# Editing an antibody Fv against PhnA

The target is a putative bacterial alkylphosphonate utilization operon protein, PhnA. Its site consists mostly of strands and loops, mixing acidic, basic and hydrophobic side chains. All structures and outcomes here are computed, not measured.

Target: MSFPAPCPIAPSFPQQRSVMDSDPPCPQCHSANAYHDGSLWTCPDCGHEWTPGAAAAADDTTDVIRDANGTPLADGDTVTVIKDLKIKGSSQVVKGGTKVKNIRLVEATDGHNISCKIDGIGAMGLKSEFVRKA

Starting Fv: VH: QVQLVQSGAEVKKPGASVKVSCKASGYTFNNYYINWVRQAPGQGLEWMGEISQKGGVTYYDEKFQGRVTMTRDTSISTAYMELSRLRSDDTAVYYCARSRRRKLSGFQYWGQGTTVTVSS VL: DIQMTQSPSFLSASVGDRVTITCRASQSVYSYLAWYQQKPEKAPKRLIYKSSNLQSGVPSRFSGSGSGTEFTLTISSLQPEDFATYYCQQEPLILATFGQGTKLEIK

Numbering is sequential along each chain. Binder residues carry VH or VL; all others belong to the target. Each variant is compared with the parent, the best design so far.

## VH Tyr33 to Arg, VL Pro92 to Ser

VH Tyr33 hydrogen-bonds to Asp75 and rests against Arg104, while VL Pro92 grazes Ser115. The variant is predicted to bind more strongly and becomes the parent. In a shifted pose, VH Arg33 forms a salt bridge with Asp75, which also gains a hydrogen bond from VH Ser52; VL Ser92 stays peripheral. The charge pairing may outweigh repulsion from neighboring Arg104, though neither edit is tested alone.

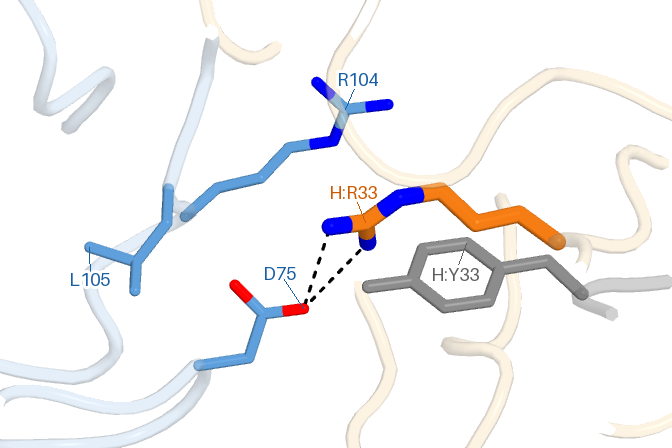
VH Tyr33 to Arg, with the old side chain gray, the new one orange, and target Asp75, Arg104 and Leu105 blue. In every panel, a dashed line is a polar contact in that particular model; the discussion ignores those that don't recur across predictions.

## VL Ser92 to His, VL Ala96 to Phe

VL Ser92 skims Ser115, and VL Ala96 has no steady contact. Predicted affinity turns out higher, and both edits join the parent. VL His92 packs against Thr109 and VL Phe96 against Arg104. The rings plausibly fill space the small residues left open, offsetting contacts lost elsewhere.

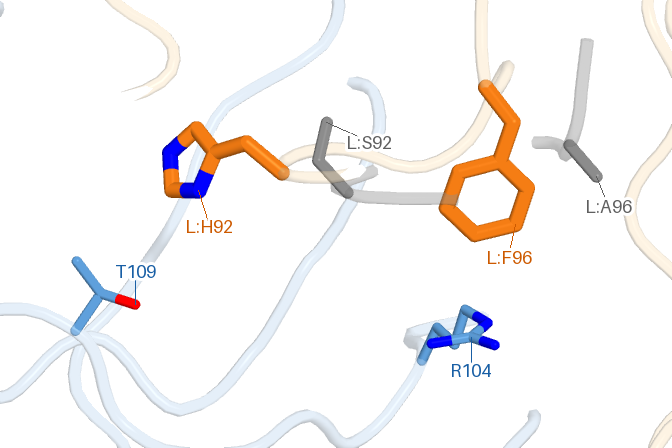
VL Ser92 to His and VL Ala96 to Phe, with Arg104 and Thr109.

## VH Arg101 to Leu, VL Tyr32 to Asn

VH Arg101 forms a salt bridge with Asp63; VL Tyr32 packs against and hydrogen-bonds to Glu107 and Thr109. What follows for modelled binding is little net effect, so the parent stands. The pose shifts and the bridge disappears, but VL Asn32 keeps a bond to Thr109. Added contacts with Asp75 and Asp110 may compensate.

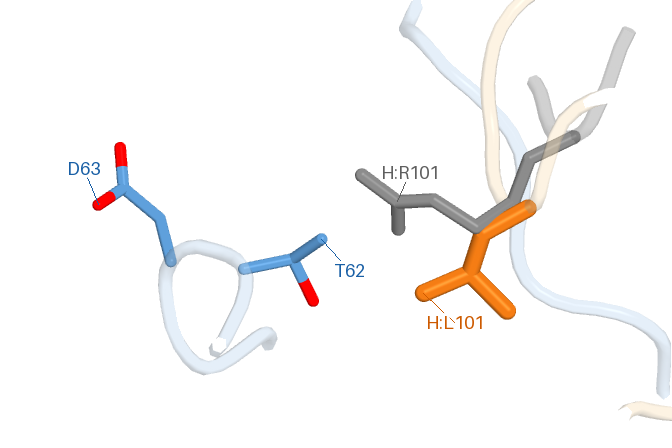
VH Arg101 to Leu, with Thr62 and Asp63.

## VH Arg102 to Ile, VL Tyr32 to Asn

VH Arg102 lies against Ile65, Leu105 and Val106 and bonds to the backbones of Asp63 and Glu107; VL Tyr32 engages Glu107 and Thr109. Once both are replaced, the predicted interaction is roughly preserved, and the parent stays. Despite a shift, VH Ile102 retains hydrophobic packing and the backbone bond to Glu107, while VL Asn32 still bonds to Thr109. None of these contacts requires a charge, which may explain the tolerance.

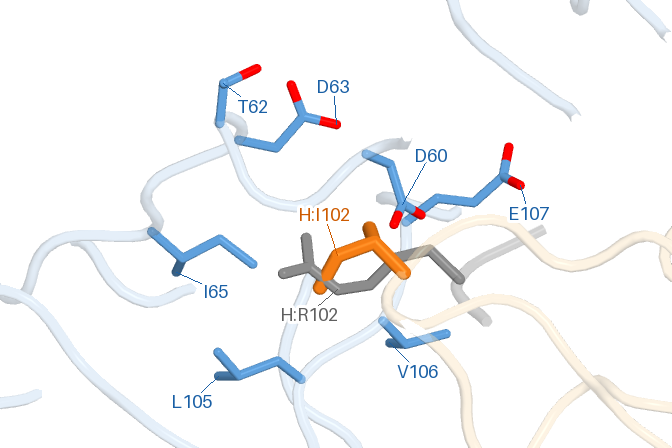
VH Arg102 to Ile, with Asp63, Ile65, Leu105, Val106 and Glu107.

## VH Glu50 to Asp, VH Leu104 to Arg

VH Glu50 pairs with target Arg104, and VH Leu104 covers Val106 and Glu107. Given these edits, the Fv is predicted to bind worse, so neither is kept. VH Asp50 retains the salt bridge and VH Arg104 hydrogen-bonds to Glu107 and Thr109, but VL bonds to Glu107 and Ser115 vanish, as does VH Tyr59 packing against Ile103. The new polar contacts may not repay those losses.

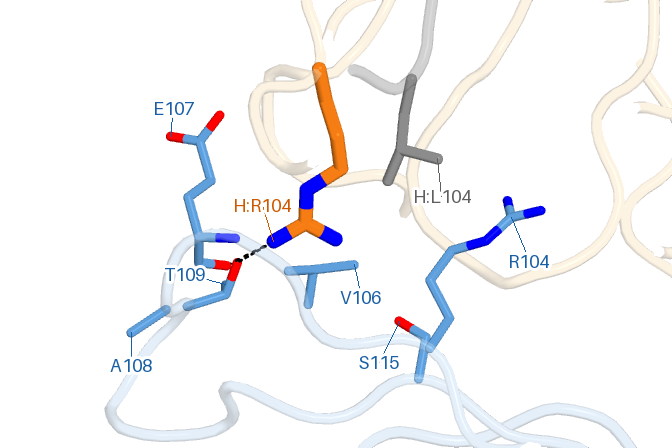
VH Leu104 to Arg, with Val106, Glu107 and Thr109.

## VH Arg100 to Lys, VH Leu104 to Arg

VH Arg100 forms a salt bridge with Asp37, while VH Leu104 contacts Val106 and Glu107. This variant is expected to bind about as strongly and is not adopted. VH Lys100 keeps the bridge and adds contacts with Tyr35 and Thr42; VH Arg104 again bonds to Glu107 and Thr109. Either that arginine costs little or the lysine offsets it.

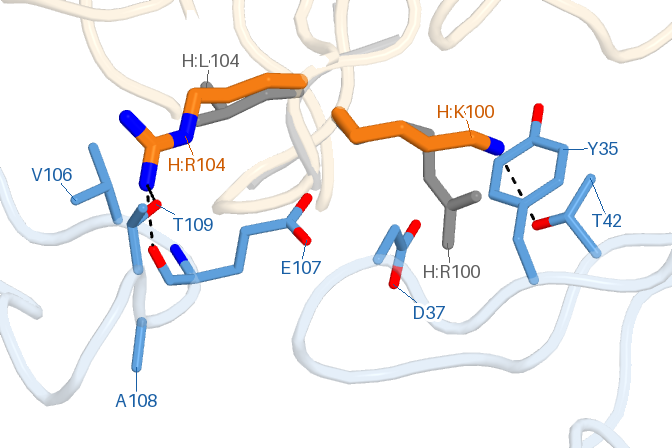
VH Arg100 to Lys and VH Leu104 to Arg near Tyr35, Asp37, Glu107 and Thr109, with the old binder overlaid on the new pose.

## VH Tyr59 to Phe, VL Leu54 to Phe

VH Tyr59 lies across Asn102, Ile103 and Arg104, hydrogen-bonding to the Ile103 backbone; VL Leu54 has no stable contact. Computed affinity turns out essentially unchanged, and the parent remains. The pose shifts, yet VH Phe59 keeps the packing and VL Phe54 stays unengaged, suggesting that the tyrosine hydroxyl is dispensable.

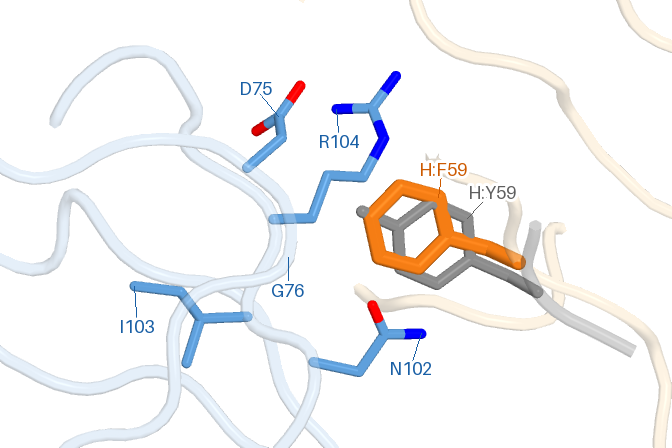
VH Tyr59 to Phe, with Asn102, Ile103 and Arg104.

## VH Tyr32 to Ala, VH Leu104 to Ser

VH Tyr32 only brushes Thr42, whereas VH Leu104 packs against Val106 and Glu107. The predicted consequence is impaired binding, and the edits are dropped. In an altered pose, VH Ala32 makes no steady contact, VH Ser104 scarcely reaches Glu107, and VL Phe96 leaves target Arg104. Lost hydrophobic cover over Val106 is a plausible contributor.

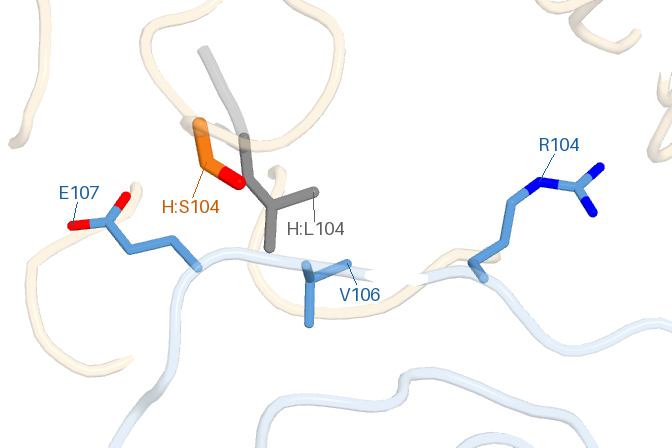
VH Leu104 to Ser, with target Arg104, Val106 and Glu107.

## VH Tyr59 to Glu, VL Asn53 to Tyr

VH Tyr59 spans Asn102 to Arg104, while VL Asn53 lacks a steady partner. Once the edits are made, the modelled interaction is severely undermined, and the parent is retained. The pose shifts, and VH Glu59 bonds to Asn102 and pairs with Lys117 but loses the ring's packing. Since VL Tyr53 remains unengaged, that loss is the likelier cause.

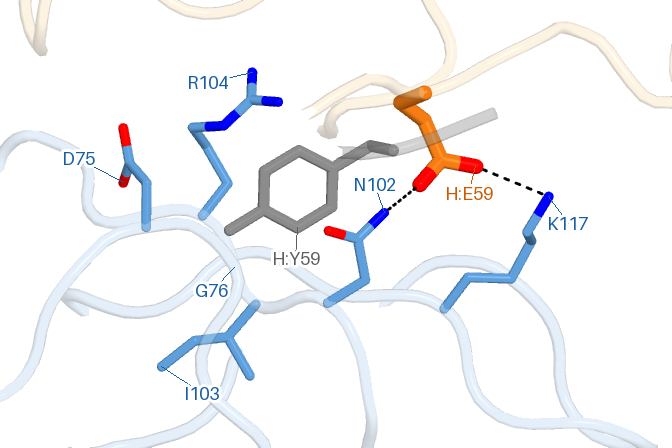
VH Tyr59 to Glu, with Asn102, Ile103, Arg104 and Lys117.

## VH Arg100 to Pro, VH Lys103 to Arg

VH Arg100 pairs with Asp37, and VH Lys103 lightly touches Ser39 and Glu107. With these edits the Fv is expected to bind much as before, so the parent stands. Both new residues make only glancing contacts in a shifted pose. The Asp37 bridge appears expendable, perhaps because VH Ser52 regains its bond to Asp75.

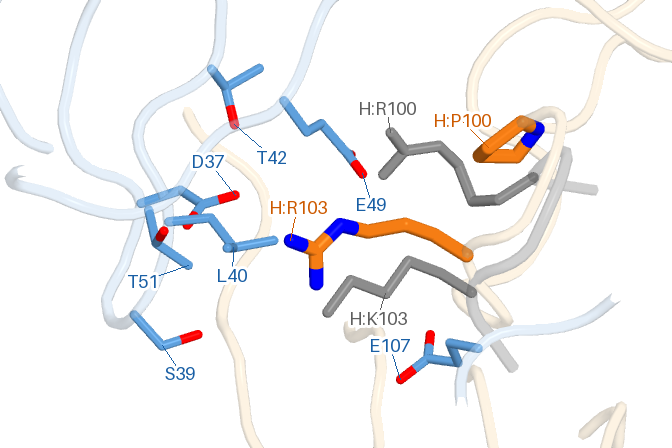
VH Arg100 to Pro and VH Lys103 to Arg, with Asp37, Ser39, Leu40, Glu49 and Glu107.

## VH Gly26 to Ser, VL Leu93 to Ile

VH Gly26 grazes Pro44 and Asp45; VL Leu93 sits against Ala123 and Met124. The variant is predicted to bind far less strongly and is discarded. VH Ser26 has no steady contact and VL Ile93 keeps the same partners, but the pose moves and contacts with Glu107 and Thr109 thin out. These changes do not readily explain so large a drop.

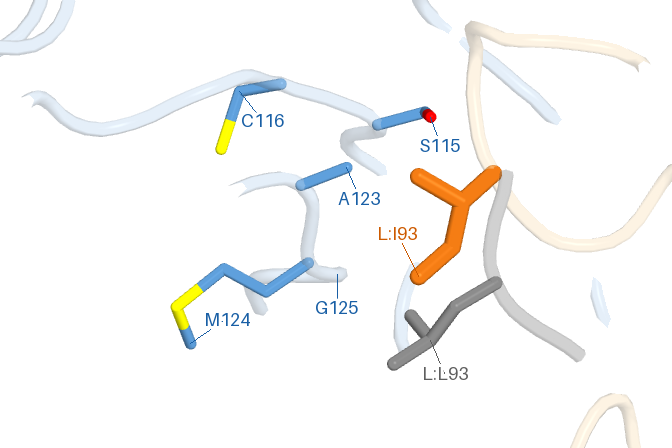
VL Leu93 to Ile, with Ser115, Ala123 and Met124.

## VH Tyr59 to Asp, VL Tyr49 to Met

VH Tyr59 covers Asn102 to Arg104; the framework residue VL Tyr49 makes no lasting target contact. Predicted affinity turns out far lower, and the parent stays. No reliable pose emerges, so new contacts cannot be assigned. The result echoes the glutamate variant, consistent with a need for the ring, although the framework edit may contribute.

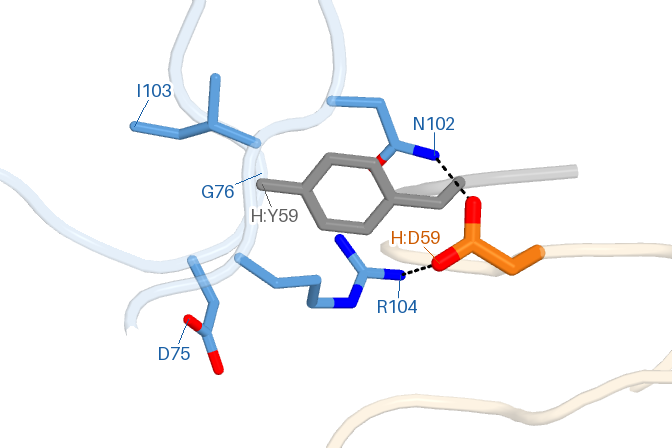
VH Tyr59 to Asp, with Asn102, Ile103 and Arg104.

## VH Arg33 to Gly, VH Leu104 to Arg

VH Arg33 pairs with Asp75, leans on target Arg104 and bonds to the Leu105 backbone; VH Leu104 covers Val106 and Glu107. What follows is a large impairment in predicted binding, and neither edit is kept. The pose shifts, with VH Gly33 losing those contacts while VH Arg104 keeps the packing. Because VH Arg104 is tolerated alongside VH Lys100, the glycine is the stronger suspect.

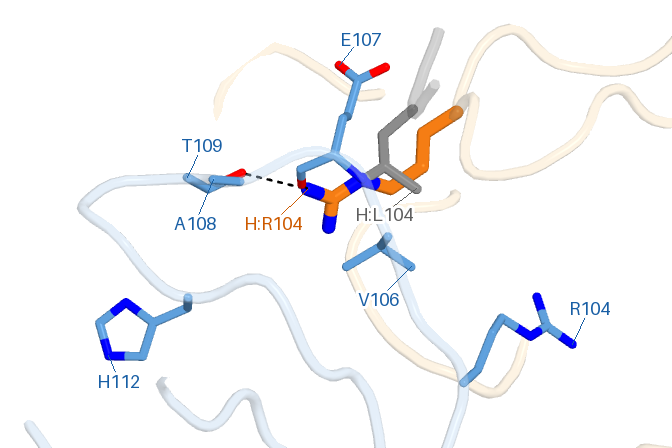
VH Leu104 to Arg, with Val106, Glu107, Thr109 and His112.

## VH Val57 to Lys, VL Phe96 to Trp

VH Val57 rests on Asp75 and Gly76, and VL Phe96 on Arg104. Once both are enlarged, the computed interaction is greatly weakened, and the variant is set aside. The complex is too uncertain to interpret. Crowding at either position is possible, but unconfirmed.

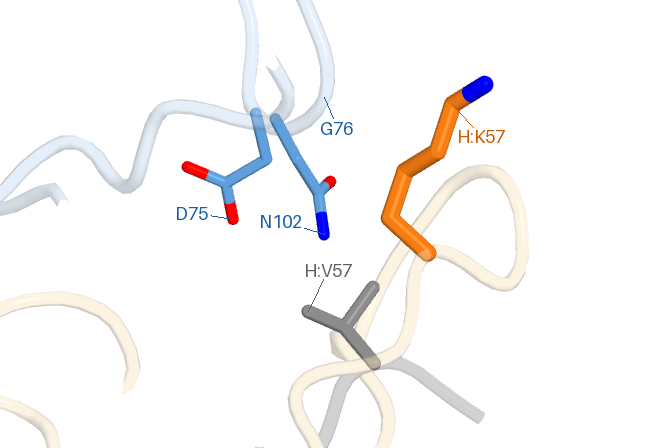
VH Val57 to Lys, with Asp75, Gly76 and Asn102.

## The resulting design

The best design carries VH Tyr33 to Arg, VL Pro92 to His (by way of Ser) and VL Ala96 to Phe. It is predicted to bind far better than the starting Fv, with a confidently modelled interface.

Final Fv: VH: QVQLVQSGAEVKKPGASVKVSCKASGYTFNNYRINWVRQAPGQGLEWMGEISQKGGVTYYDEKFQGRVTMTRDTSISTAYMELSRLRSDDTAVYYCARSRRRKLSGFQYWGQGTTVTVSS VL: DIQMTQSPSFLSASVGDRVTITCRASQSVYSYLAWYQQKPEKAPKRLIYKSSNLQSGVPSRFSGSGSGTEFTLTISSLQPEDFATYYCQQEHLILFTFGQGTKLEIK

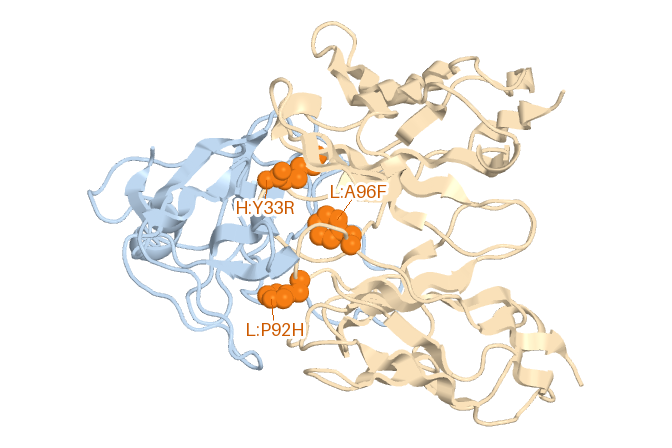
The final complex, with the target pale blue, the Fv pale orange and side chains that differ from the start as orange spheres.

The predictions favor surrounding target Arg104 with an acid at VH 50 and aromatic rings at VH 59 (Tyr or Phe) and VL 96 (Phe), while arginine at VH 33 pairs with Asp75. They also favor leucine at VH 104 over Val106 and histidine at VL 92 against Thr109. Because the edits come in pairs, these individual assignments are inferences.

Positive charge appears optional at VH 100, 101 or 102 taken singly, and VL 32 accepts asparagine. The predictions argue against acids at VH 59 and very small residues at VH 33 or VH 104. They also disfavor VH Lys57 with VL Trp96, and even the seemingly mild pairing of VH Ser26 with VL Ile93.